# Designing an antibody Fv against a head-tail joining protein

The target is the head-tail joining protein from Paracoccaceae: MSVFSAAMDVIFTNPAMAVEAVWTSADEAQSRPVRLIWKRPDEELSFGQAQIVAETAVADIRVLDLASPRQGDRLAIGALLYEVIGDPRRDREGLIWTMDLTPL

The starting Fv, numbered sequentially along each chain, is: VH: EVKLLESGGGLVKPGGSLKLSCTASGIDISLSFMSWVRQIPEKRLEWVASIYGAGYELYPDSVAGRFTISRDNVRNILYLQMSSLRSEDTALYYCARGFHLSYWGQGTLVTVSS VL: DIVMTQAAFSNPVTLGTSASISCRSTKSVLHGDGTTRLYWYLQKPGQSPQLLIYQLSNRASGVPNRFSSSGSGTDFTLRISRVEAEDVGVYYCAQNLQLLNTFGGGTKLEIK

A model of the two together, with the target as the first chain:
Amino acid sequence: MSVFSAAMDVIFTNPAMAVEAVWTSADEAQSRPVRLIWKRPDEELSFGQAQIVAETAVADIRVLDLASPRQGDRLAIGALLYEVIGDPRRDREGLIWTMDLTPL
Amino acid sequence: EVKLLESGGGLVKPGGSLKLSCTASGIDISLSFMSWVRQIPEKRLEWVASIYGAGYELYPDSVAGRFTISRDNVRNILYLQMSSLRSEDTALYYCARGFHLSYWGQGTLVTVSS
Amino acid sequence: DIVMTQAAFSNPVTLGTSASISCRSTKSVLHGDGTTRLYWYLQKPGQSPQLLIYQLSNRASGVPNRFSSSGSGTDFTLRISRVEAEDVGVYYCAQNLQLLNTFGGGTKLEIK
């Protein structure tokens, strides 16, 4: 186990860093629970604002948890539904998928 | 293979209540976007409820406050509790799965008549 | 509210010829991600509806490529090349923008 792999395991099992979501395949034949890091690009917490300002998002998920994500897959994070846009990208170690998300 | 089977339809008087069931196999209903869609005899399809995620529910105005979608994740059964039924609720009720409504059951007939 | 409108009947078609079924929406069904949230369903006699086309142009699993769909904004067309006897039924268009499904009234396709 590499140091990078061990660090990713800690991050994805930490409820302060990763959230529970439900992944659904694009053809809707499969769904399952996953843990992911939900990142909203260009989003900064604005002091005094109460609403979500980001319209798109980024999610990271371990390859071990989801082997072959594709464009058109969906992620449910709380009450929000997202669709994966574009091709998911792997990190250099091949351990993490990064996916661009658009709200449904 | 995804299979959905509806049951619980029948004849009910206006103002009455009825609970429909949809037994699912080949999927885990607790992880699915699930819907009820009804078909008025002759033609029209009308979406009436959806449930997804941790139990978030969606309804059109026509049934909001009268119908409740729910599920039993242990038995893998989707429910539609209908109350304050009206004659215009007479329809064949389908259970469907997916954001695209990719899988449909056979339907169960609800007749609201005095 | 987005209303989907279809004619109730198409002209009867001869086997092996092409058919077109039209659908119109009162508002655009184009999503912010660039996809058009238009759907086509077929209900064969005595059967439940089945998905044919999702998000304007994608055929559902098992749907032959003689089915195609096109359109823009508010006007949409399902085309069936080389109509076969098994294509008889009622065709429904639908939209699912923001999870709020609405269906057209259905168009009955009949063989001559």

All structures and binding effects here are computed predictions, and none is an experimental finding.

## The heavy chain loops

Problem: Is predicted complex formation favoured or disfavoured by heavy Leu31 to Ile with heavy Tyr56 to Phe?

Solution: Neither; it is about unchanged, and the start remains the running best. In CDR-H1, Ile keeps Leu's contacts with target Val22, Ser31, Arg32 and Pro33 but loses the backbone hydrogen bond to target Ser31. In CDR-H2, Phe rests against target Gly78 and Ala79 as Tyr does, so the hydroxyl seems dispensable in this design.

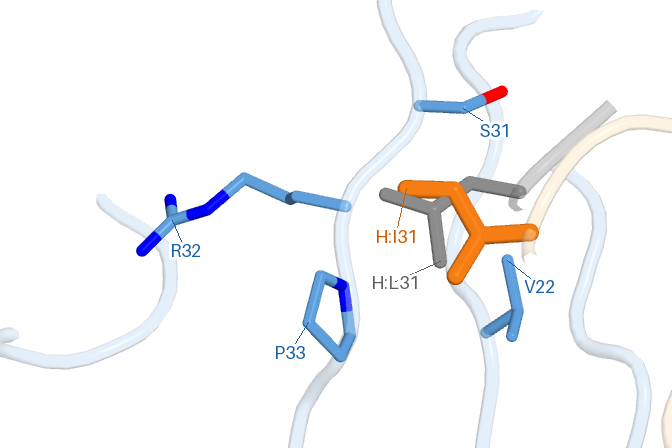
Heavy Leu31 to Ile, with the old side chain gray, the new one orange, and target Val22, Ser31, Arg32 and Pro33 blue. The close-ups each come from a single predicted structure, whose polar contacts are dashed; the text follows the consensus of the predictions, so the two can differ.

Problem: How should a design with heavy Tyr56 to His, Gly98 to Pro and Tyr103 to Arg rank in predicted binding?

Solution: Below the running best. Beforehand, heavy Tyr56 meets target Gly78 and Ala79, while in CDR-H3 heavy Gly98 grazes target Glu28 and heavy Tyr103 covers target Glu28 and Ala29. The variant cannot be placed reliably, so the cost cannot be traced to one edit.

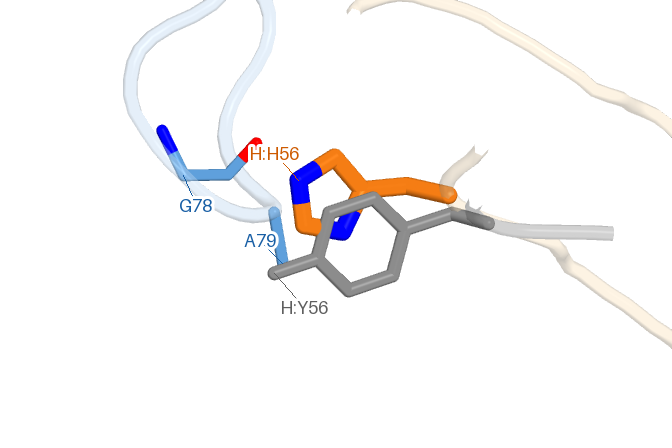
Heavy Tyr56 to His, beside target Gly78 and Ala79.

Problem: True or false: with heavy His100 to Pro, the design is no longer predicted to bind as well as the running best.

Solution: True, it is predicted to bind less well. This CDR-H3 histidine lies against target Glu28 and hydrogen bonds to it through its own backbone. Proline has no backbone NH to donate, a plausible cause, though the variant's pose is uncertain.

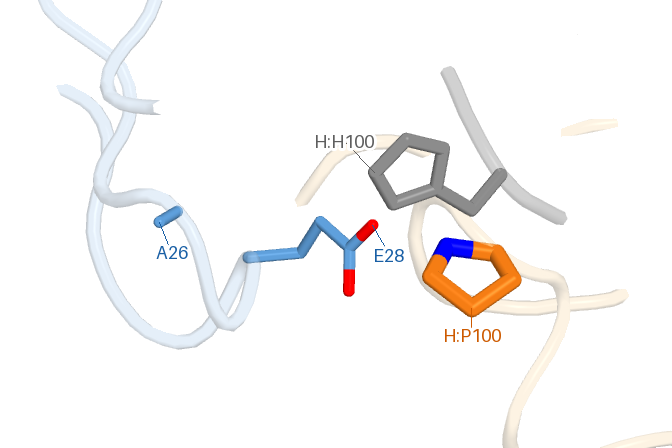
Heavy His100 to Pro, near target Ala26 and Glu28.

Problem: Is this a worse predicted binder after heavy Ile27 to Thr and Gly98 to Leu?

Solution: Yes, it is expected to bind worse. Heavy Ile27 in CDR-H1 only brushes target Ala29, as heavy Gly98 does target Glu28, and no dependable pose emerges. Such faint contacts explain little; the original residues may matter for loop shape.

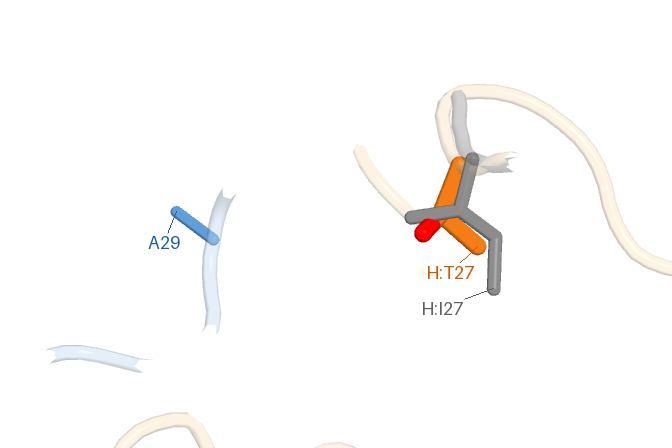
Heavy Ile27 to Thr near target Ala29, with the variant laid onto the earlier design's pose.

## CDR-H2 and the light chain loops

Problem: What is your best estimate: does heavy Gly55 to Ala with light Gln98 to His strengthen, weaken or preserve binding?

Solution: It strengthens binding, by the computed estimate, and both edits enter the running best. Heavy position 55 in CDR-H2 has no lasting target contact before or after, and light position 98 in CDR-L3 just skims target Leu104 either way. Heavy Leu31 and Arg97 even lose their hydrogen bonds to target Ser31, and the leucine leaves target Pro33. The contacts do not explain this gain.

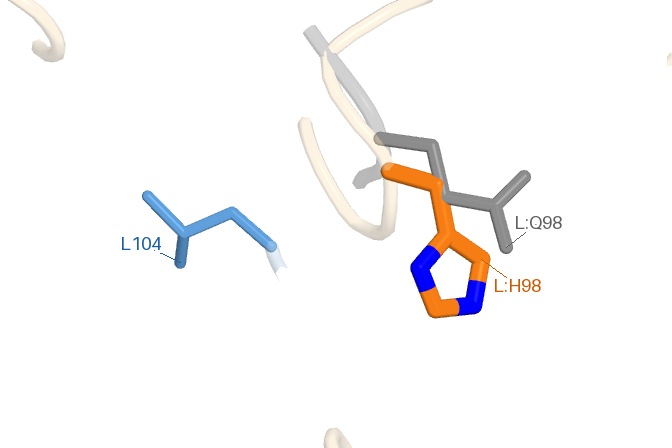
Light Gln98 to His, near target Leu104.

Problem: Does heavy Tyr52 to Gly favour or disfavour the modelled complex?

Solution: It strongly disfavours it. This CDR-H2 tyrosine hydrogen bonds to the backbone of target Ala79 and presses against target Ala79 and Leu81. With glycine, no convincing pose is found. Removing the side chain probably uncovers this hydrophobic patch and may loosen the loop.

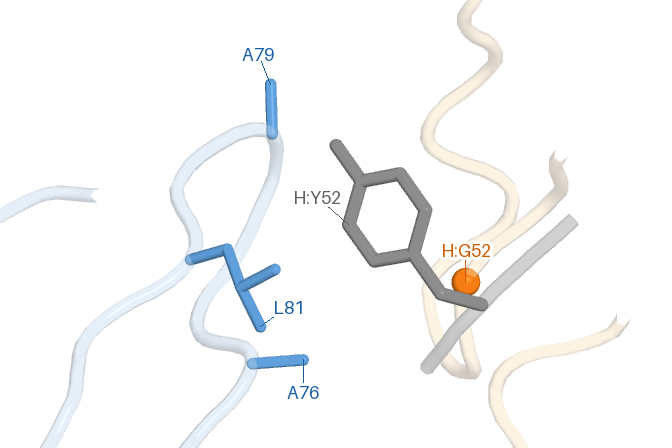
Heavy Tyr52 to Gly, with target Ala76, Ala79 and Leu81.

Problem: Where does a design with heavy Tyr52 to Ile, light Asp33 to Asn and light Leu99 to Met rank in predicted binding?

Solution: Above the running best, which it replaces. In CDR-L1, light Asp33 holds a negative charge close to target Glu83. Neutral Asn instead hydrogen bonds to target Glu83 and Thr102 and fits against target Ile85 and Thr102. Heavy Ile52 keeps only the contact with target Leu81, while light Met99 lacks Leu's steady hold on target Leu81 and Leu104.

The pose also shifts. Heavy His100 gains hydrogen bonds to target Ala26 and Glu28, light His31 loses its bond to target Pro103, and heavy chain contacts with target Arg32 and Gly78 lapse. Relief of charge repulsion is an attractive explanation, but no edit is tested alone.

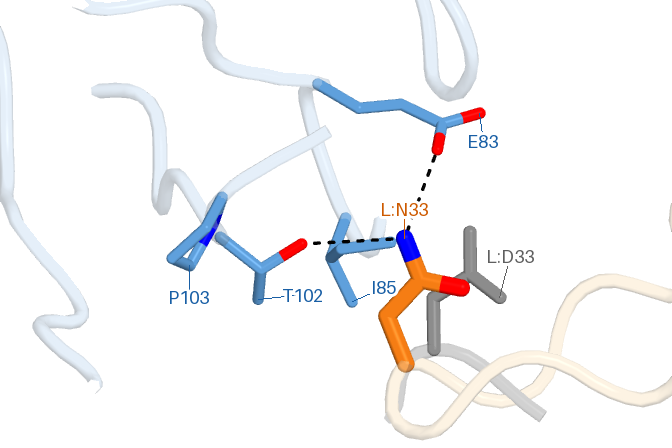
Light Asp33 to Asn, with target Glu83, Ile85, Thr102 and Pro103.

Problem: True or false: with heavy Ile52 to Ala and Gly98 to Asn, predicted binding falls short of the running best.

Solution: True, and by a wide margin. Alanine is probably too short to replace Ile against target Leu81, and Asn adds bulk where glycine lies just within reach of target Glu28. Either could contribute, and there is no trustworthy pose to distinguish them.

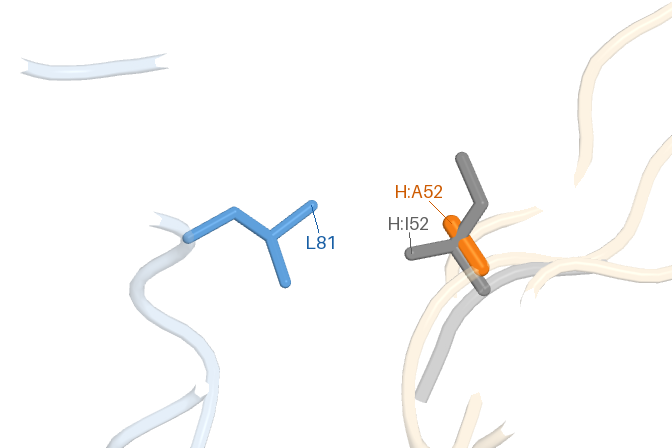
Heavy Ile52 to Ala near target Leu81, with the variant laid onto the earlier design's pose.

## CDR-H1, CDR-H3 and CDR-L1

Problem: Is the design a worse binder in the model after heavy Ser32 to Asn?

Solution: No, it is predicted to bind better and becomes the running best. Ser makes no consistent target contact from this CDR-H1 position, whereas the longer Asn just reaches target Ser31. Heavy Tyr56 also settles against target Leu81. The gain belongs to this single edit, though it may work partly through small adjustments elsewhere.

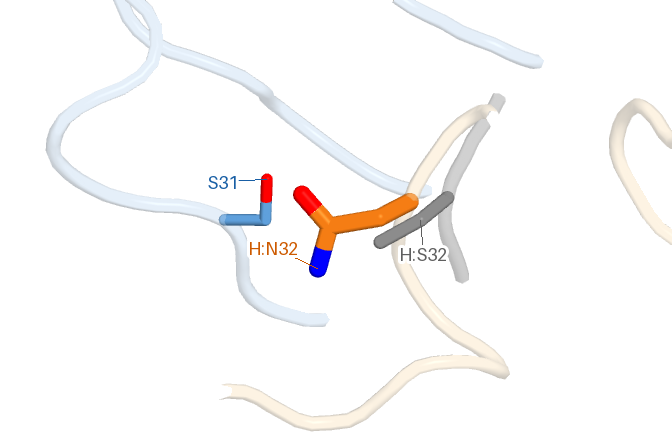
Heavy Ser32 to Asn, beside target Ser31.

Problem: Would you estimate that heavy Phe99 to Leu with light Gly32 to Ser strengthens, weakens or preserves binding?

Solution: Predicted binding strengthens, and both edits are carried forward. In CDR-H3, Leu keeps Phe's backbone hydrogen bond to target Glu28 and its contacts with target Arg74 and Leu104. Light position 32 has no steady contact either way. Meanwhile, heavy Asn32 and the backbone of heavy Leu31 gain hydrogen bonds to target Ser31. The smaller Leu may let CDR-H1 seat better, although the serine could also contribute.

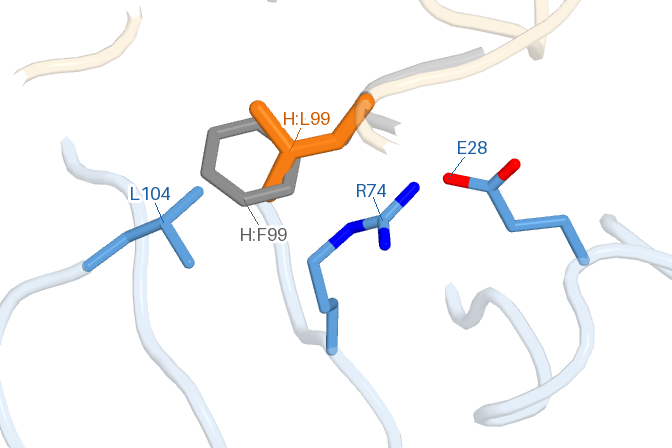
Heavy Phe99 to Leu, with target Glu28, Arg74 and Leu104.

Problem: Is a design with heavy Leu99 to Phe and light His31 to Arg expected to bind less well than the running best?

Solution: Yes, far less well in the model. Phe makes the same contacts as Leu. Light Arg31 trades histidine's packing against target Leu104 for hydrogen bonds to the backbone of target Pro103 and Leu104. Elsewhere, heavy Asn32 and Tyr56 lose their bonds to target Ser31 and Ala79 respectively, and heavy Ser102 eases away from target Glu28. New hydrogen bonds in one loop apparently need not repay losses in others.

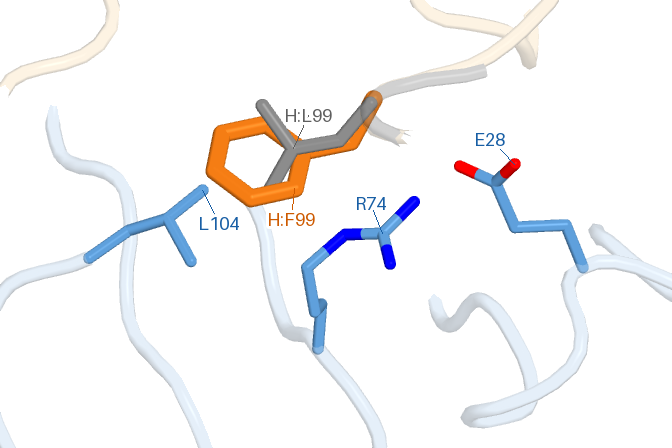
Heavy Leu99 to Phe, with target Glu28, Arg74 and Leu104.

Problem: Is predicted complex formation favoured or disfavoured by heavy Phe33 to Met with heavy Leu99 to Phe?

Solution: Disfavoured. From CDR-H1, heavy Phe33 spans target Arg74, Leu81 and Leu104, and Met holds none of them steadily. Heavy position 99 keeps its contacts, but heavy Tyr56 loses its grip on target Ala79. A flexible chain seems a poor substitute for the flat ring, although the return to heavy Phe99 may share the cost.

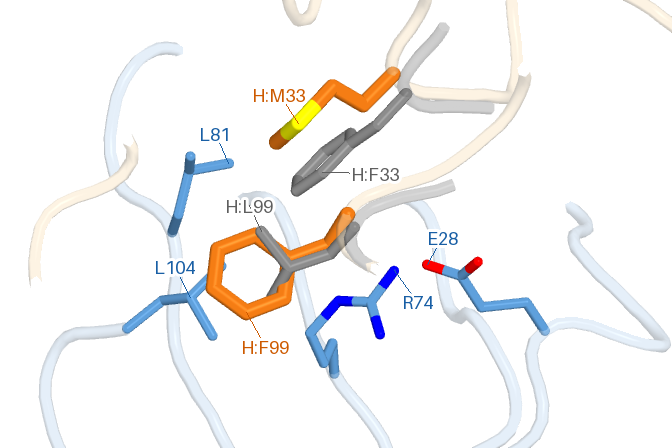
Heavy Leu99 to Phe and Phe33 to Met, with target Glu28, Arg74, Leu81 and Leu104.

## Around the target's Glu28 loop

Problem: How should heavy His100 to Phe rank against the running best in computed binding?

Solution: Below it. Phe preserves the packing and backbone hydrogen bond with target Glu28, but its ring cannot reproduce histidine's bond to the backbone of target Ala26. Light His31 regains a bond to target Pro103, while heavy Tyr56 loses one to target Ala79 and heavy Ser102 loses packing with target Glu28. Histidine's polar ring thus appears to offer more than bulk.

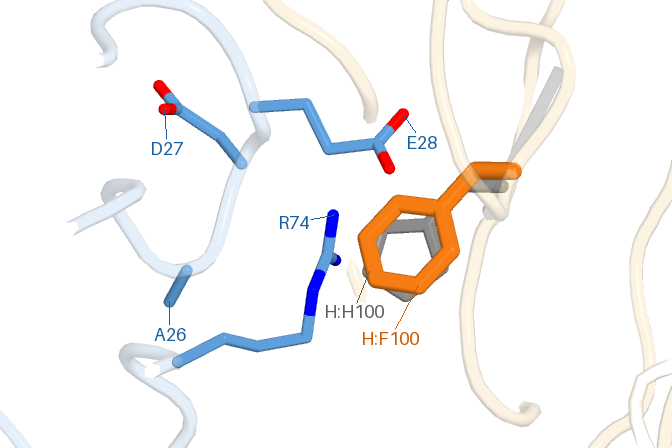
Heavy His100 to Phe, with target Ala26, Asp27, Glu28 and Arg74.

Problem: True or false: with heavy Arg97 to His, the modelled design no longer binds as well as the running best.

Solution: True, predicted binding is weaker. This CDR-H3 arginine only skirts target Asp27, Glu28 and Ala29, whereas His sits against Glu28. Yet heavy Leu31 and His100 lose hydrogen bonds to target Ser31 and Ala26 respectively, and light Tyr54 leaves target Ala26. Arginine's positive charge may suit this acidic loop even without close contact.

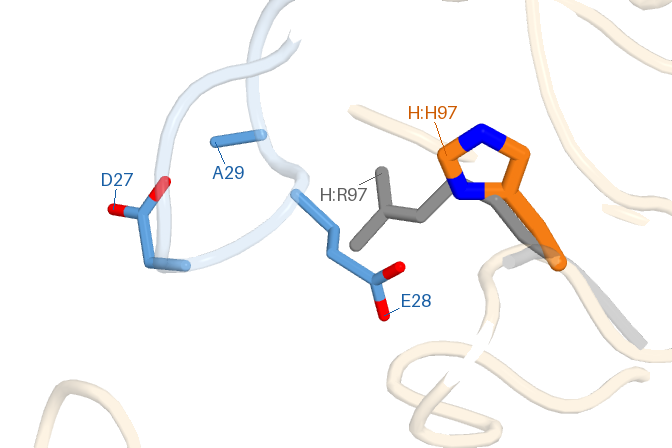
Heavy Arg97 to His, beside target Asp27, Glu28 and Ala29.

Problem: Is this a worse predicted binder after heavy Leu99 to Trp, heavy His100 to Val and light Tyr54 to Arg?

Solution: Yes, much worse, and its placement is unresolved. Trp may crowd the space Leu occupies by target Arg74 and Leu104. Val cannot supply histidine's side-chain bond to target Ala26, and Arg replaces a framework ring that lies against target Ala26 and Asp27. Their separate costs are unknown.

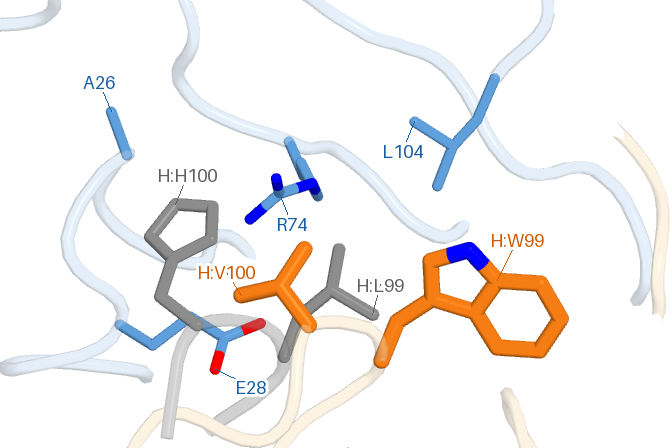
Heavy Leu99 to Trp and His100 to Val, with target Ala26, Glu28, Arg74 and Leu104.

Problem: By your estimate, does heavy Asn32 to Leu with heavy Gly98 to His strengthen, weaken or preserve binding?

Solution: It greatly weakens predicted binding, leaving no credible pose. Leu lacks the amide with which Asn bonds to target Ser31, and His puts a ring where glycine grazes target Glu28. Every design replacing heavy Gly98 fares poorly, which suggests a need for its small size or backbone freedom, though other edits always accompany the change.

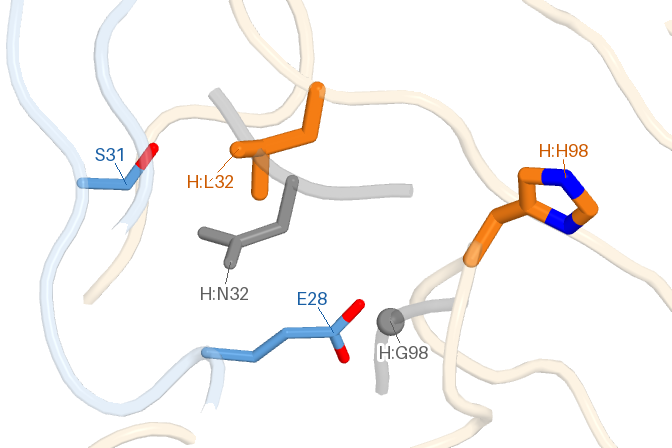
Heavy Asn32 to Leu and Gly98 to His, with target Glu28 and Ser31.

Problem: Is a design with heavy Phe33 to Met and His100 to Phe predicted to bind less well than the running best?

Solution: Yes, far less well. Met again gives up target Arg74, Leu81 and Leu104, and Phe reaches target Asp27 but forfeits the bond to target Ala26. Heavy Arg97 gains packing with target Glu28 as heavy Ser102 loses it, and heavy Asn32 and Tyr56 lose their hydrogen bonds. The drop exceeds that with heavy Phe100 alone, suggesting that losing heavy Phe33 carries its own cost.

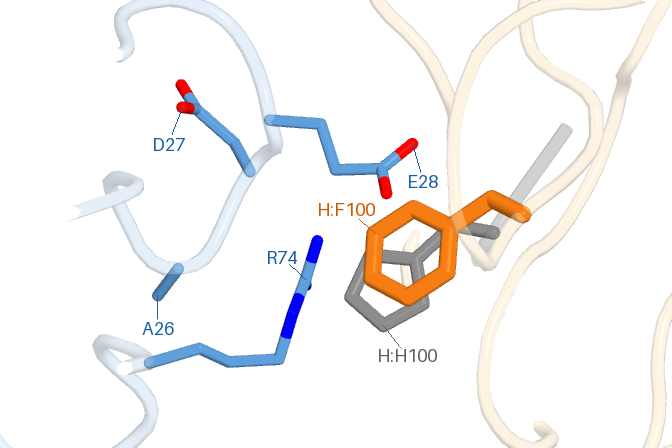
Heavy His100 to Phe, with target Ala26, Asp27, Glu28 and Arg74.

## The whole interface

The best design overall carries heavy Ser32 to Asn, Tyr52 to Ile, Gly55 to Ala and Phe99 to Leu, with light Gly32 to Ser, Asp33 to Asn, Gln98 to His and Leu99 to Met. It is predicted to bind far better than the start, and its interface is modelled with confidence.

Its sequence is: VH: EVKLLESGGGLVKPGGSLKLSCTASGIDISLNFMSWVRQIPEKRLEWVASIIGAAYELYPDSVAGRFTISRDNVRNILYLQMSSLRSEDTALYYCARGLHLSYWGQGTLVTVSS VL: DIVMTQAAFSNPVTLGTSASISCRSTKSVLHSNGTTRLYWYLQKPGQSPQLLIYQLSNRASGVPNRFSSSGSGTDFTLRISRVEAEDVGVYYCAQNLHMLNTFGGGTKLEIK

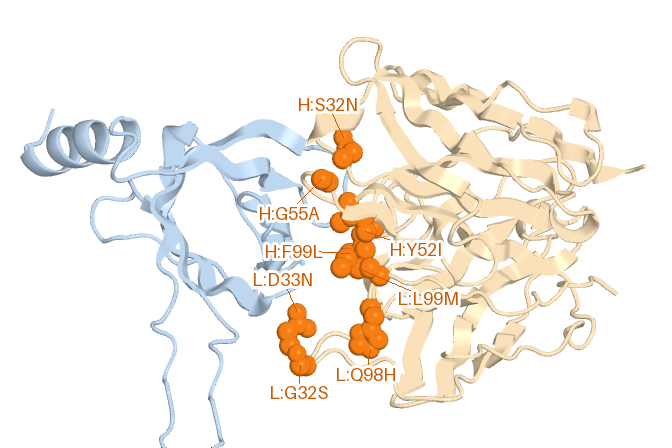
The whole final complex, with the target pale blue, the binder pale orange, and side chains that differ from the start as orange spheres.

The predictions favour hydrophobic cover around target Arg74, Leu81 and Leu104, centred on an aromatic heavy Phe33 and a medium-sized heavy Leu99. In the final complex, heavy Tyr56 and light Met99 also meet target Leu81, and light His31 meets target Leu104.

Around that patch, they favour matched polar partners. Heavy His100 and Ser102 hydrogen bond to the target's Glu28 loop, with light Tyr54 alongside and Arg preferred over His at heavy position 97. Heavy Asn32 and the backbone of heavy Leu31 hold target Ser31, while the leucine covers target Val22 and Pro33. Target Glu83 takes neutral amides from light Asn33 and Gln55 and a salt bridge from light Arg37.

The predictions argue against Gly at heavy position 52 and Pro or Phe at heavy position 100. Less directly, since the evidence comes from combined edits, they discourage replacing heavy Gly98, Phe33 or Asn32, putting Ala at heavy position 52 or Arg at light position 31, enlarging heavy Leu99, and placing an acid beside target Glu83.